An isoleucine is the most distinctive residue of this site on GrpE, a co-chaperone from Lactobacillaceae. Its hydrophobic side chain sits on a helix just past a short loop, within reach of both helices of a 70-residue minibinder. All structures and outcomes described here are model predictions, not experimental results.

Target sequence: MAKDKQTPEEEVEETVETPDVDTETTEAVEIDPMVAMEAKVAEAEDKYLRAHAEMQNMQTRFAKEQAQAVKYASQKLAKSVLPALDNLERALQVEADDDAAKQIKTGVEMVYKTLASALEDNDIKAVGAEGEPFDPNFHQAIQSVPADEDHPADTIAQVLQKGYVLADRVIRPAMVAVYN

Starting binder: DEDIRELEDILEAIEKLIGFMRRKLRRVRRRDRDDDDDEEEDFIDTVAKFLDAAAETILRELRKLRRRRR

This is the structural model for those sequences.
């Protein structure tokens, strides 16, 4: 078995009919057709396995490169549309006292949720909530409020503008008032 | 492409809200005005301002995305 594998690197393509050997170049011409065919099958299988492995390696590399490109593009797009979310939020903060105003506000809320869901589908999440511990990695304190017994220092008193993160990256810190 | 379609849908929804609000504002301005009408007009003007700003942001991003497809 091992010795048969040493010889056939240079297989003859046997589709050509060779004339009968009338001489002494013995075994090179008289290659058993079954052995030659088995060597060709083994070589083809080996080439197939190598090509398959290379294709899988290329697919893995392309998927990794594509995922990185999508992540970068999503961050840039998300940062550019955050002012729209901010304006929708400000519209939702306007008091609605009659049925027509409530209908408008419901429509604004639907649009806000649609845009926010589109961001969450791309791993972009809001950060900053009242009562949360202040974290300079995610929050920017732009006001201070006096702390008291019920509101410990260094906690968020109010979220003035929501922040957003893409997975582990901060796209924009939340702008907050902090108890001090 | 999916981002473009999502932004187009959001822009359409905002434009429909603005259209509804403009029709509502025209009705308010045709009536004899009182204090409740002034508050309703202020509400409509304020919300429309924010919706216009949101729509402009989305339209700007749509124009950028559509340009890249060419």
């Amino acid at each position: 078995m091992a010795k048969d594998k040493q010889t056939p690197e240079e297989e003859v393509e046997e589709t050509v009919e060779t004339p009968d050997v009338d001489t002494e170049t013995t075994e090179a011409v008289e290659i058993d057709p079954m052995v030659a065919m088995e060597a060709k099958v083994a070589e083809a299988e080996d080439k197939y396995l190598r090509a398959h492995a290379e294709m899988q390696n290329m697919q893995t590399r392309f998927a990794k490169e594509q995922a990185q490109a999508v992540k970068y593009a999503s961050q840039k797009l998300a940062k550019s549309v955050l002012p729209a979310l901010d304006n929708l939020e400000r519209a939702l903060q306007v008091e609605a006292d009659d049925d027509a105003a409530k209908q408008i506000k419901t429509g604004v809320e639907m649009v806000y949720k649609t845009l926010a869901s589109a961001l969450e589908d791309n791993d972009i999440k809001a950060v900053g909530a009242e009562g949360e511990p202040f974290d300079p990695n995610f929050h920017q304190a732009i006001q201070s409020v006096p702390a008291d017994e019920d509101h410990p220092a260094d906690t968020i008193a109010q979220v003035l503008q929501k922040g957003y993160v893409l997975a582990d990256r901060v796209i924009r810190p939340a702008m907050v008032a902090v108890y001090n | 492409d999916e981002d473009i379609r999502e932004l187009e849908d959001i822009l359409e929804a905002i434009e429909k809200l603005i259209g509804f609000m403009r029709r509502k504002l025209r009705r308010v301005r045709r009536r004899d005005r009182d204090d409740d009408d002034d508050e309703e007009e202020d509400f409509i003007d304020t919300v429309a301002k924010f919706l216009d700003a949101a729509a402009e942001t989305i339209l700007r991003e749509l124009r950028k995305l559509r340009r890249r497809r060419r």

That isoleucine is Ile104. Binder helix 1 meets it with Phe20 and Met21, and lays Ile10, Ile14 and Leu17 along the target stretch from Gly107 to Leu115. Binder helix 2 meets it with Phe43, then runs alongside the target from Val94 to Ser80. Each variant is compared with the parent sequence, meaning the best design up to that point.

## Variant 1: E40L

Glu40, on binder helix 2, lies close to the target's Asp98, which is also negatively charged. With leucine in its place, the design comes out ahead in the prediction. Leu40 rests against target Ala100 and Ala101, and binder Phe20 gains a contact with target Gln103. The likely benefit is that a repulsion gives way to nonpolar packing. E40L joins the parent sequence.

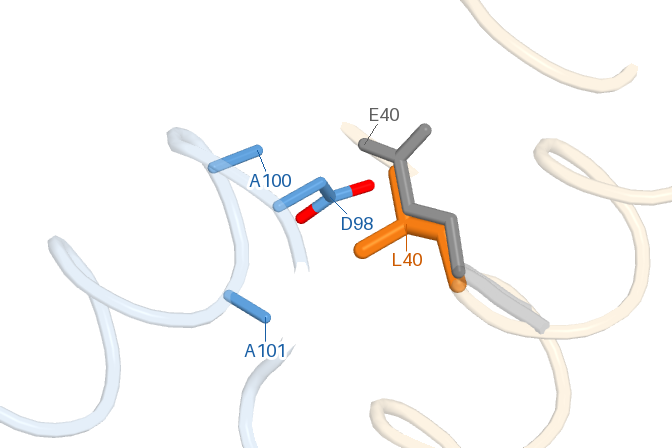
E40L near target Asp98, Ala100 and Ala101, with the old binder laid onto the new pose, the old side chain gray, the new one orange and target residues blue. These views use one predicted model apiece and draw its polar contacts as dashes; the text goes by what most predictions agree on, which may be fewer bonds.

## Variant 2: M21V

Met21 on binder helix 1 touches target Ile104. Replacing it with valine is predicted to be damaging. Val21 still reaches Ile104, but binder Val47 loses its contact with target Val94. A shorter, branched side chain may shift how the binder sits, with effects on the other helix. The parent sequence keeps methionine.

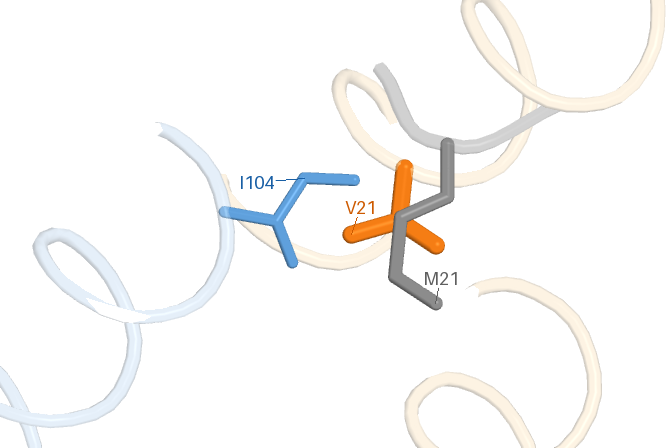
M21V beside target Ile104.

## Variant 3: F43I

Isoleucine replaces Phe43 of binder helix 2, whose ring spans the target's loop residues Val94, Glu95 and Ala96 and its helical Ala101 and Ile104. The variant comes out far behind in the prediction. It cannot be placed reliably on the target, so its contacts are unknown. Isoleucine is hydrophobic too, but probably lacks the breadth to bridge loop and helix.

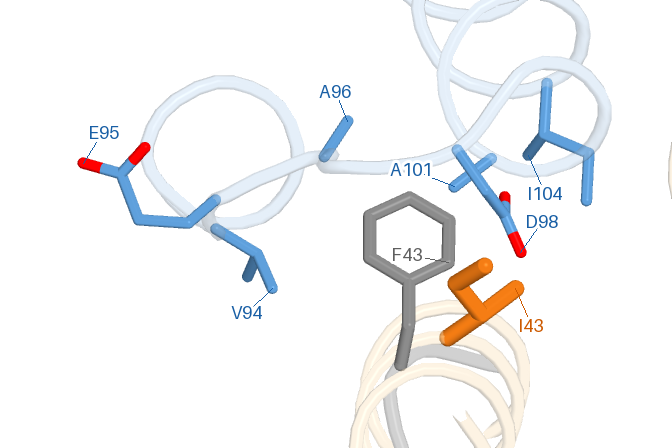
F43I laid onto the parent's pose, with target Val94, Glu95, Ala96, Ala101 and Ile104.

## Variant 4: F20W

Phe20, on binder helix 1, lies against target Gln103 and Ile104. Tryptophan here is predicted to be severely damaging. No trustworthy complex emerges, perhaps because the larger double ring does not fit where the phenyl ring does.

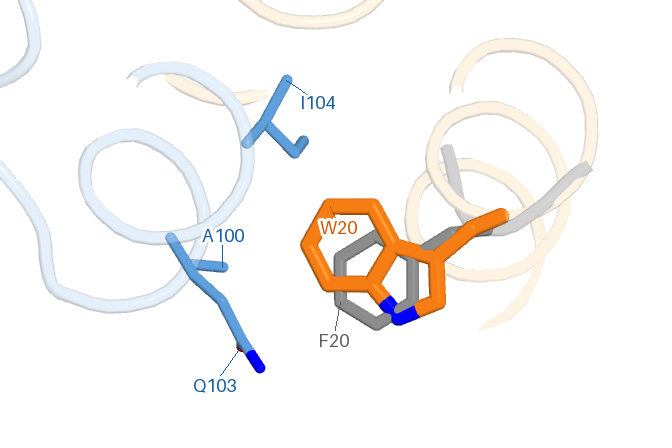
F20W laid onto the parent's pose, near target Ala100, Gln103 and Ile104.

## Variant 5: L17Y and A54L

Both binder helices gain bulk. Leu17 on helix 1 contacts target Gly107 and Val108, while Ala54 on helix 2 contacts target Ala84 and Leu88. In the prediction, the pair comes out far behind the parent sequence, and the binder's position becomes uncertain. Glycine and alanine let helices approach closely, so either larger side chain could force the surfaces apart, though their effects cannot be separated.

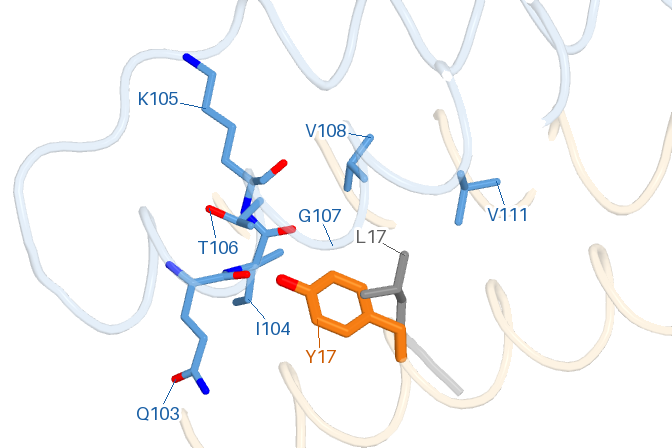
L17Y laid onto the parent's pose, facing the target helix around Gly107 and Val108.

## Variant 6: M21E and A53L

Binder Met21, next to target Ile104, becomes glutamate, and Ala53 on helix 2, next to target Asn87, becomes leucine. Together they are predicted to be highly damaging, leaving no dependable arrangement to inspect. A charge beside the nonpolar Ile104 may be costly, leucine may crowd Asn87, or both.

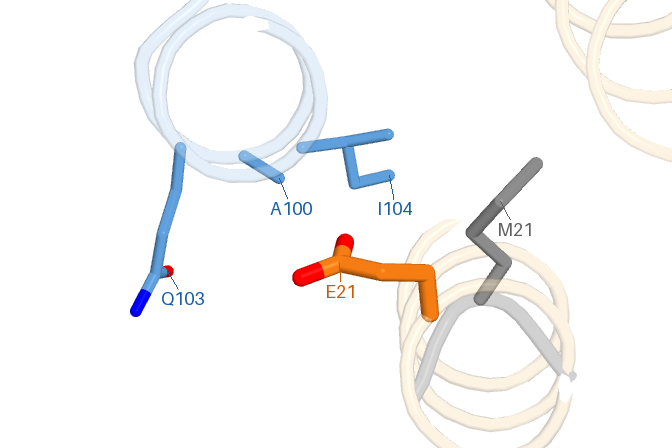
M21E laid onto the parent's pose, near target Ala100, Gln103 and Ile104.

## Variant 7: E12Q and L40Q

Glutamine replaces both Glu12 on binder helix 1, which has no consistent contact with the target, and Leu40, which covers target Ala100 and Ala101. This design comes out far behind in the prediction, with no clear placement. Losing the nonpolar contact at position 40 is the more obvious explanation, but a contribution from E12Q cannot be excluded.

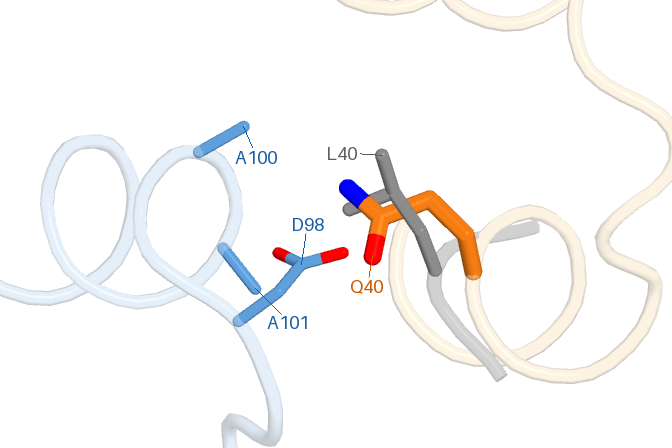
L40Q with target Asp98, Ala100 and Ala101.

## Variant 8: F50I

Phe50, in the middle of binder helix 2, lies across target Asn87, Arg90 and Ala91. Exchanging it for isoleucine is predicted to be very damaging, and the resulting complex is too uncertain to read. A flat ring can plausibly cover the alanine and lie along the neighbouring side chains in a way that a compact, branched residue cannot.

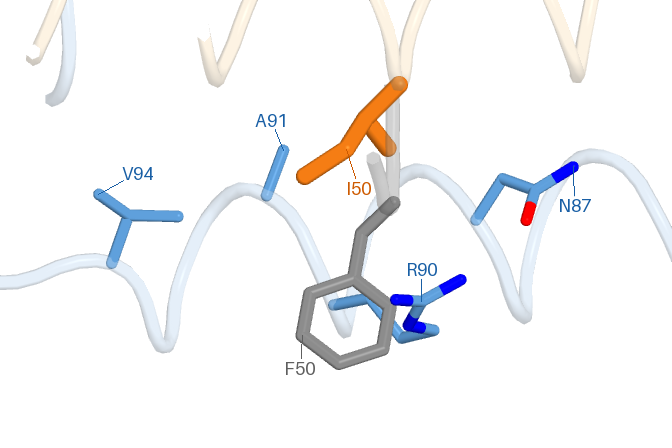
F50I with target Asn87, Arg90, Ala91 and Val94.

## Variant 9: I44V

In the parent sequence, Ile44 of binder helix 2 touches target Ile104. Valine is smaller by a single carbon. The prediction puts this variant far behind, without a settled position on the target. That carbon may complete the packing around Ile104, although the known contact hardly explains so large a loss.

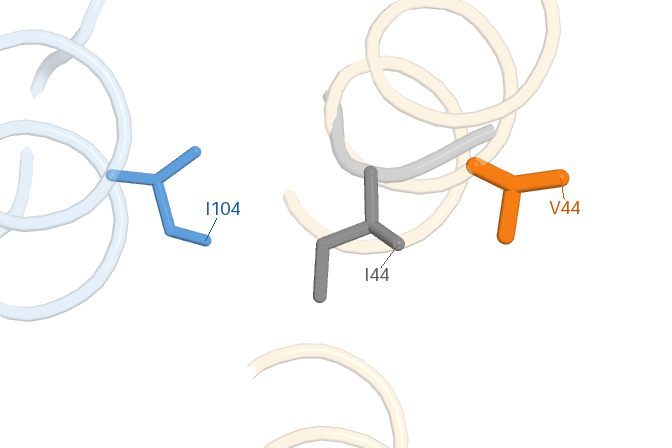
I44V laid onto the parent's pose, beside target Ile104.

## Variant 10: I58M

Ile58, further along binder helix 2, contacts target Ala84. Methionine in its place is predicted to be strongly damaging, and no new contacts can be assigned with confidence. Its flexible, unbranched chain may offer a less definite surface to the target or to the binder's own core.

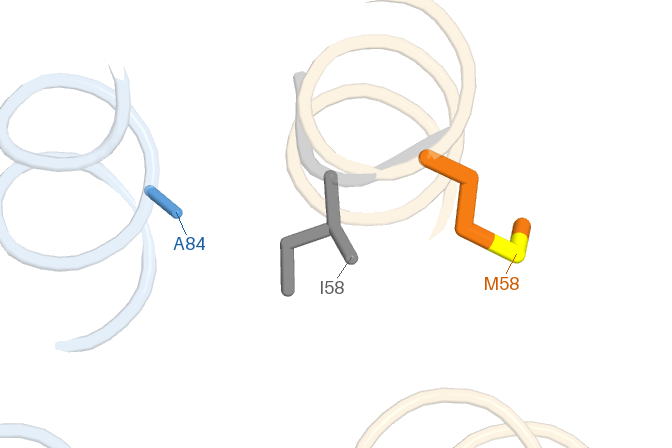
I58M laid onto the parent's pose, beside target Ala84.

## Variant 11: F43M

Methionine now replaces binder Phe43, between the target's Val94 to Ala96 loop and its Ala101 and Ile104. The design comes out far behind in the prediction, and its docking is unresolved. Since both a branched and a flexible hydrophobic residue fare poorly here, the shape of the ring probably matters.

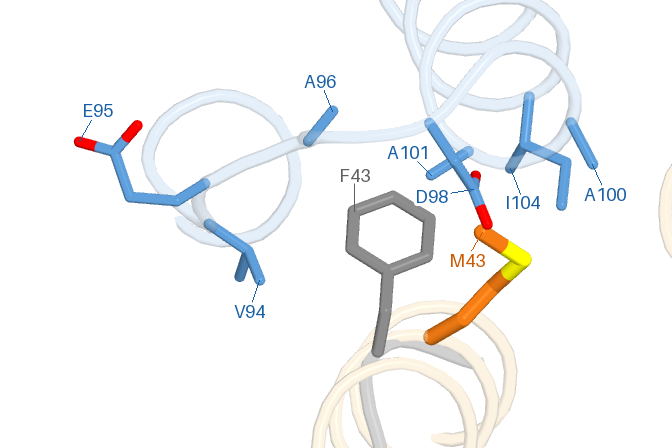
F43M laid onto the parent's pose, with target Val94, Glu95, Ala96, Ala101 and Ile104.

## Variant 12: E61S

Glu61, toward the end of binder helix 2, hydrogen bonds to target Ser80 and also touches Val81. Shortening it to serine is predicted to be severely damaging. The binder no longer has a well-defined placement. Serine can form hydrogen bonds, but is probably too short to make this one or to preserve the packing.

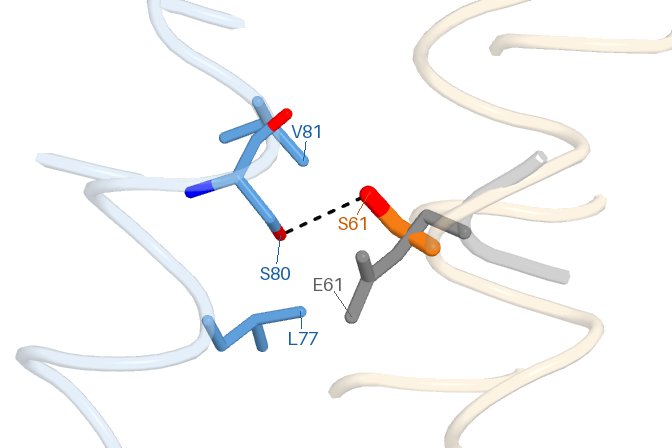
E61S with target Leu77, Ser80 and Val81.

## Variant 13: L40H and F50L

Histidine replaces binder Leu40, over target Ala100 and Ala101, and leucine replaces binder Phe50, over target Asn87, Arg90 and Ala91. The combination comes out far behind in the prediction and yields no credible complex. A more polar residue at 40 and a missing ring at 50 both echo earlier losses, so either could be responsible.

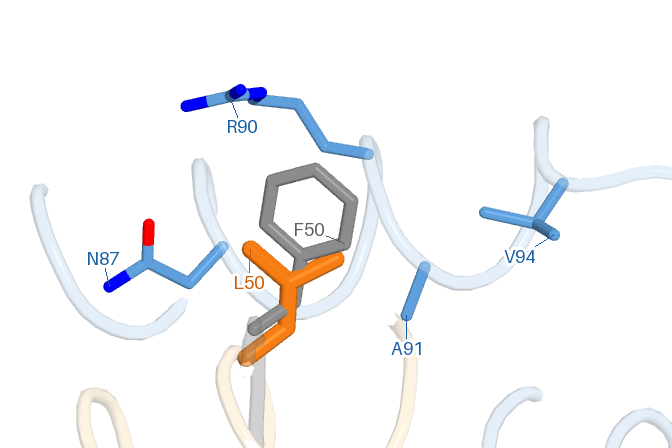
F50L with target Asn87, Arg90, Ala91 and Val94.

## Variant 14: F50Y and K64R

Binder Phe50, against target Asn87, Arg90 and Ala91, becomes tyrosine. Lys64, late in helix 2 and without a steady target partner, becomes arginine. The pair is predicted to be strongly advantageous, and both replacements enter the parent sequence.

Tyr50 keeps the same neighbours, while Arg64 comes near target Lys76, another positive charge. These contacts do not explain the size of the gain. A ring with a hydroxyl may suit the partly polar surroundings, but neither replacement is tested alone.

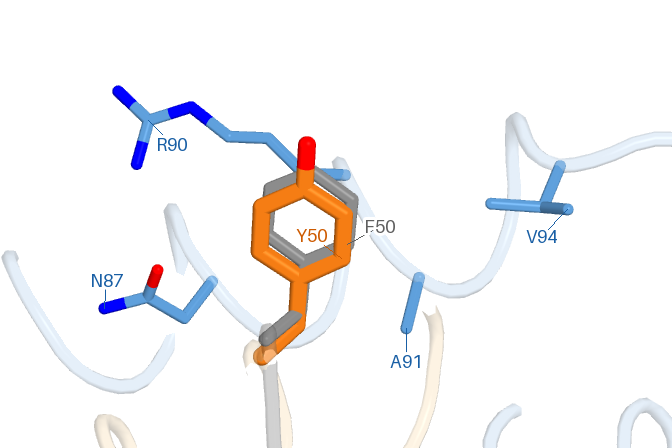
F50Y with target Asn87, Arg90, Ala91 and Val94.

## Variant 15: Y50L and A53E

Binder Tyr50 and Ala53 both contact target Asn87, and the tyrosine also covers Arg90 and Ala91. With leucine and glutamate in their places, the design comes out far behind in the prediction. Leu50 retains Arg90 and Ala91 but loses Asn87, which Glu53 only grazes. Poorer packing around Asn87 is a plausible cause, and both replacements may contribute.

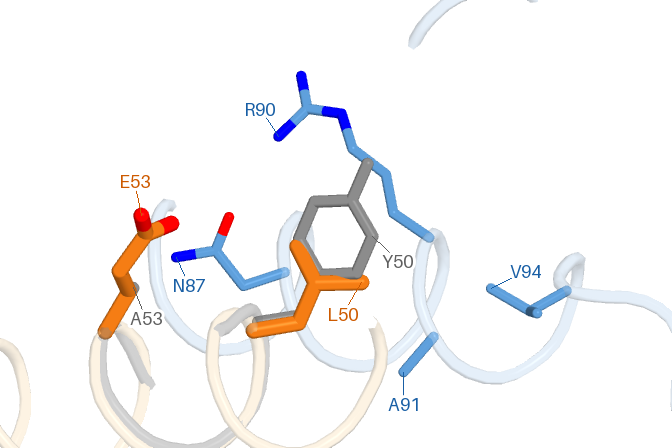
Y50L and A53E with target Asn87, Arg90, Ala91 and Val94.

## Variant 16: A13M and F43Y

Ala13 on binder helix 1, in marginal contact with target Val111, becomes methionine. Binder Phe43, which spans the target loop, Ala101 and Ile104, becomes tyrosine. This variant comes out ahead in the prediction, and both replacements are kept.

Met13 extends over target Met110, Val111 and Thr114. Tyr43 preserves the ring's contacts and adds a hydrogen bond to the backbone of target Ala101. The added packing and the new bond could each help, and their shares are unknown.

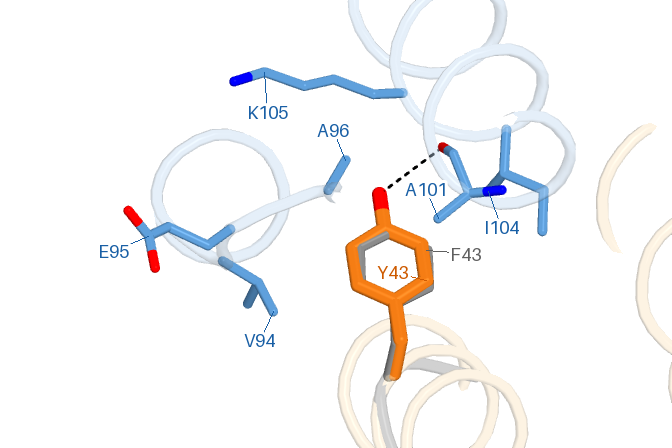
F43Y with target Val94, Glu95, Ala96, Ala101, Ile104 and Lys105.

## The final design and its interface

Variant 16 is the best design overall. It carries A13M, E40L, F43Y, F50Y and K64R, comes out far ahead of the start in the prediction, and has a confidently modelled interface.

Final binder: DEDIRELEDILEMIEKLIGFMRRKLRRVRRRDRDDDDDELEDYIDTVAKYLDAAAETILRELRRLRRRRR

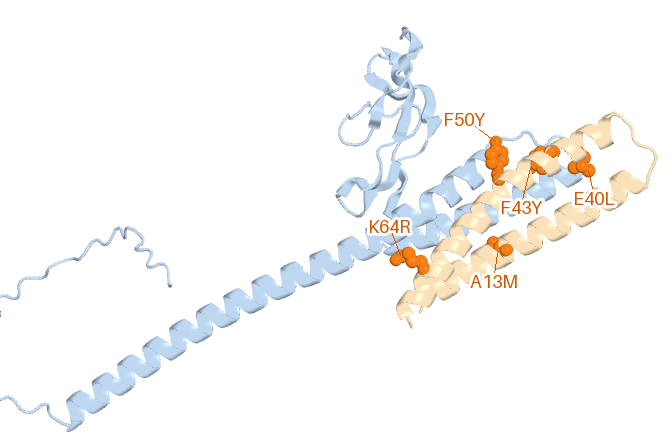
The whole final complex, with the target pale blue, the binder pale orange and the side chains that differ from the start as orange spheres.

The predictions favor a binder that surrounds target Ile104 with closely fitted hydrophobic side chains, here Leu17, Phe20, Met21, Ile44 and the ring of Tyr43. They favor aromatic rings at binder positions 43 and 50, facing the target's loop and its Asn87 to Ala91 stretch respectively. Tyrosine serves at both, though each arrives alongside another replacement. Binder position 40 does best with nonpolar leucine over the target's alanines, and position 61 with glutamate, long enough to hydrogen bond to target Ser80. Methionine at 13 may usefully extend the nonpolar face of helix 1.

The predictions disfavor an acidic residue near target Asp98, the loss of a ring at binder position 43 or 50, and shorter side chains at 21, 44 or 61. Paired replacements also suggest caution with added bulk at binder positions 17, 53 and 54. Even the conservative-looking F20W and I58M are predicted to be very damaging, so at this site a side chain appears to need a matching shape as well as hydrophobic character.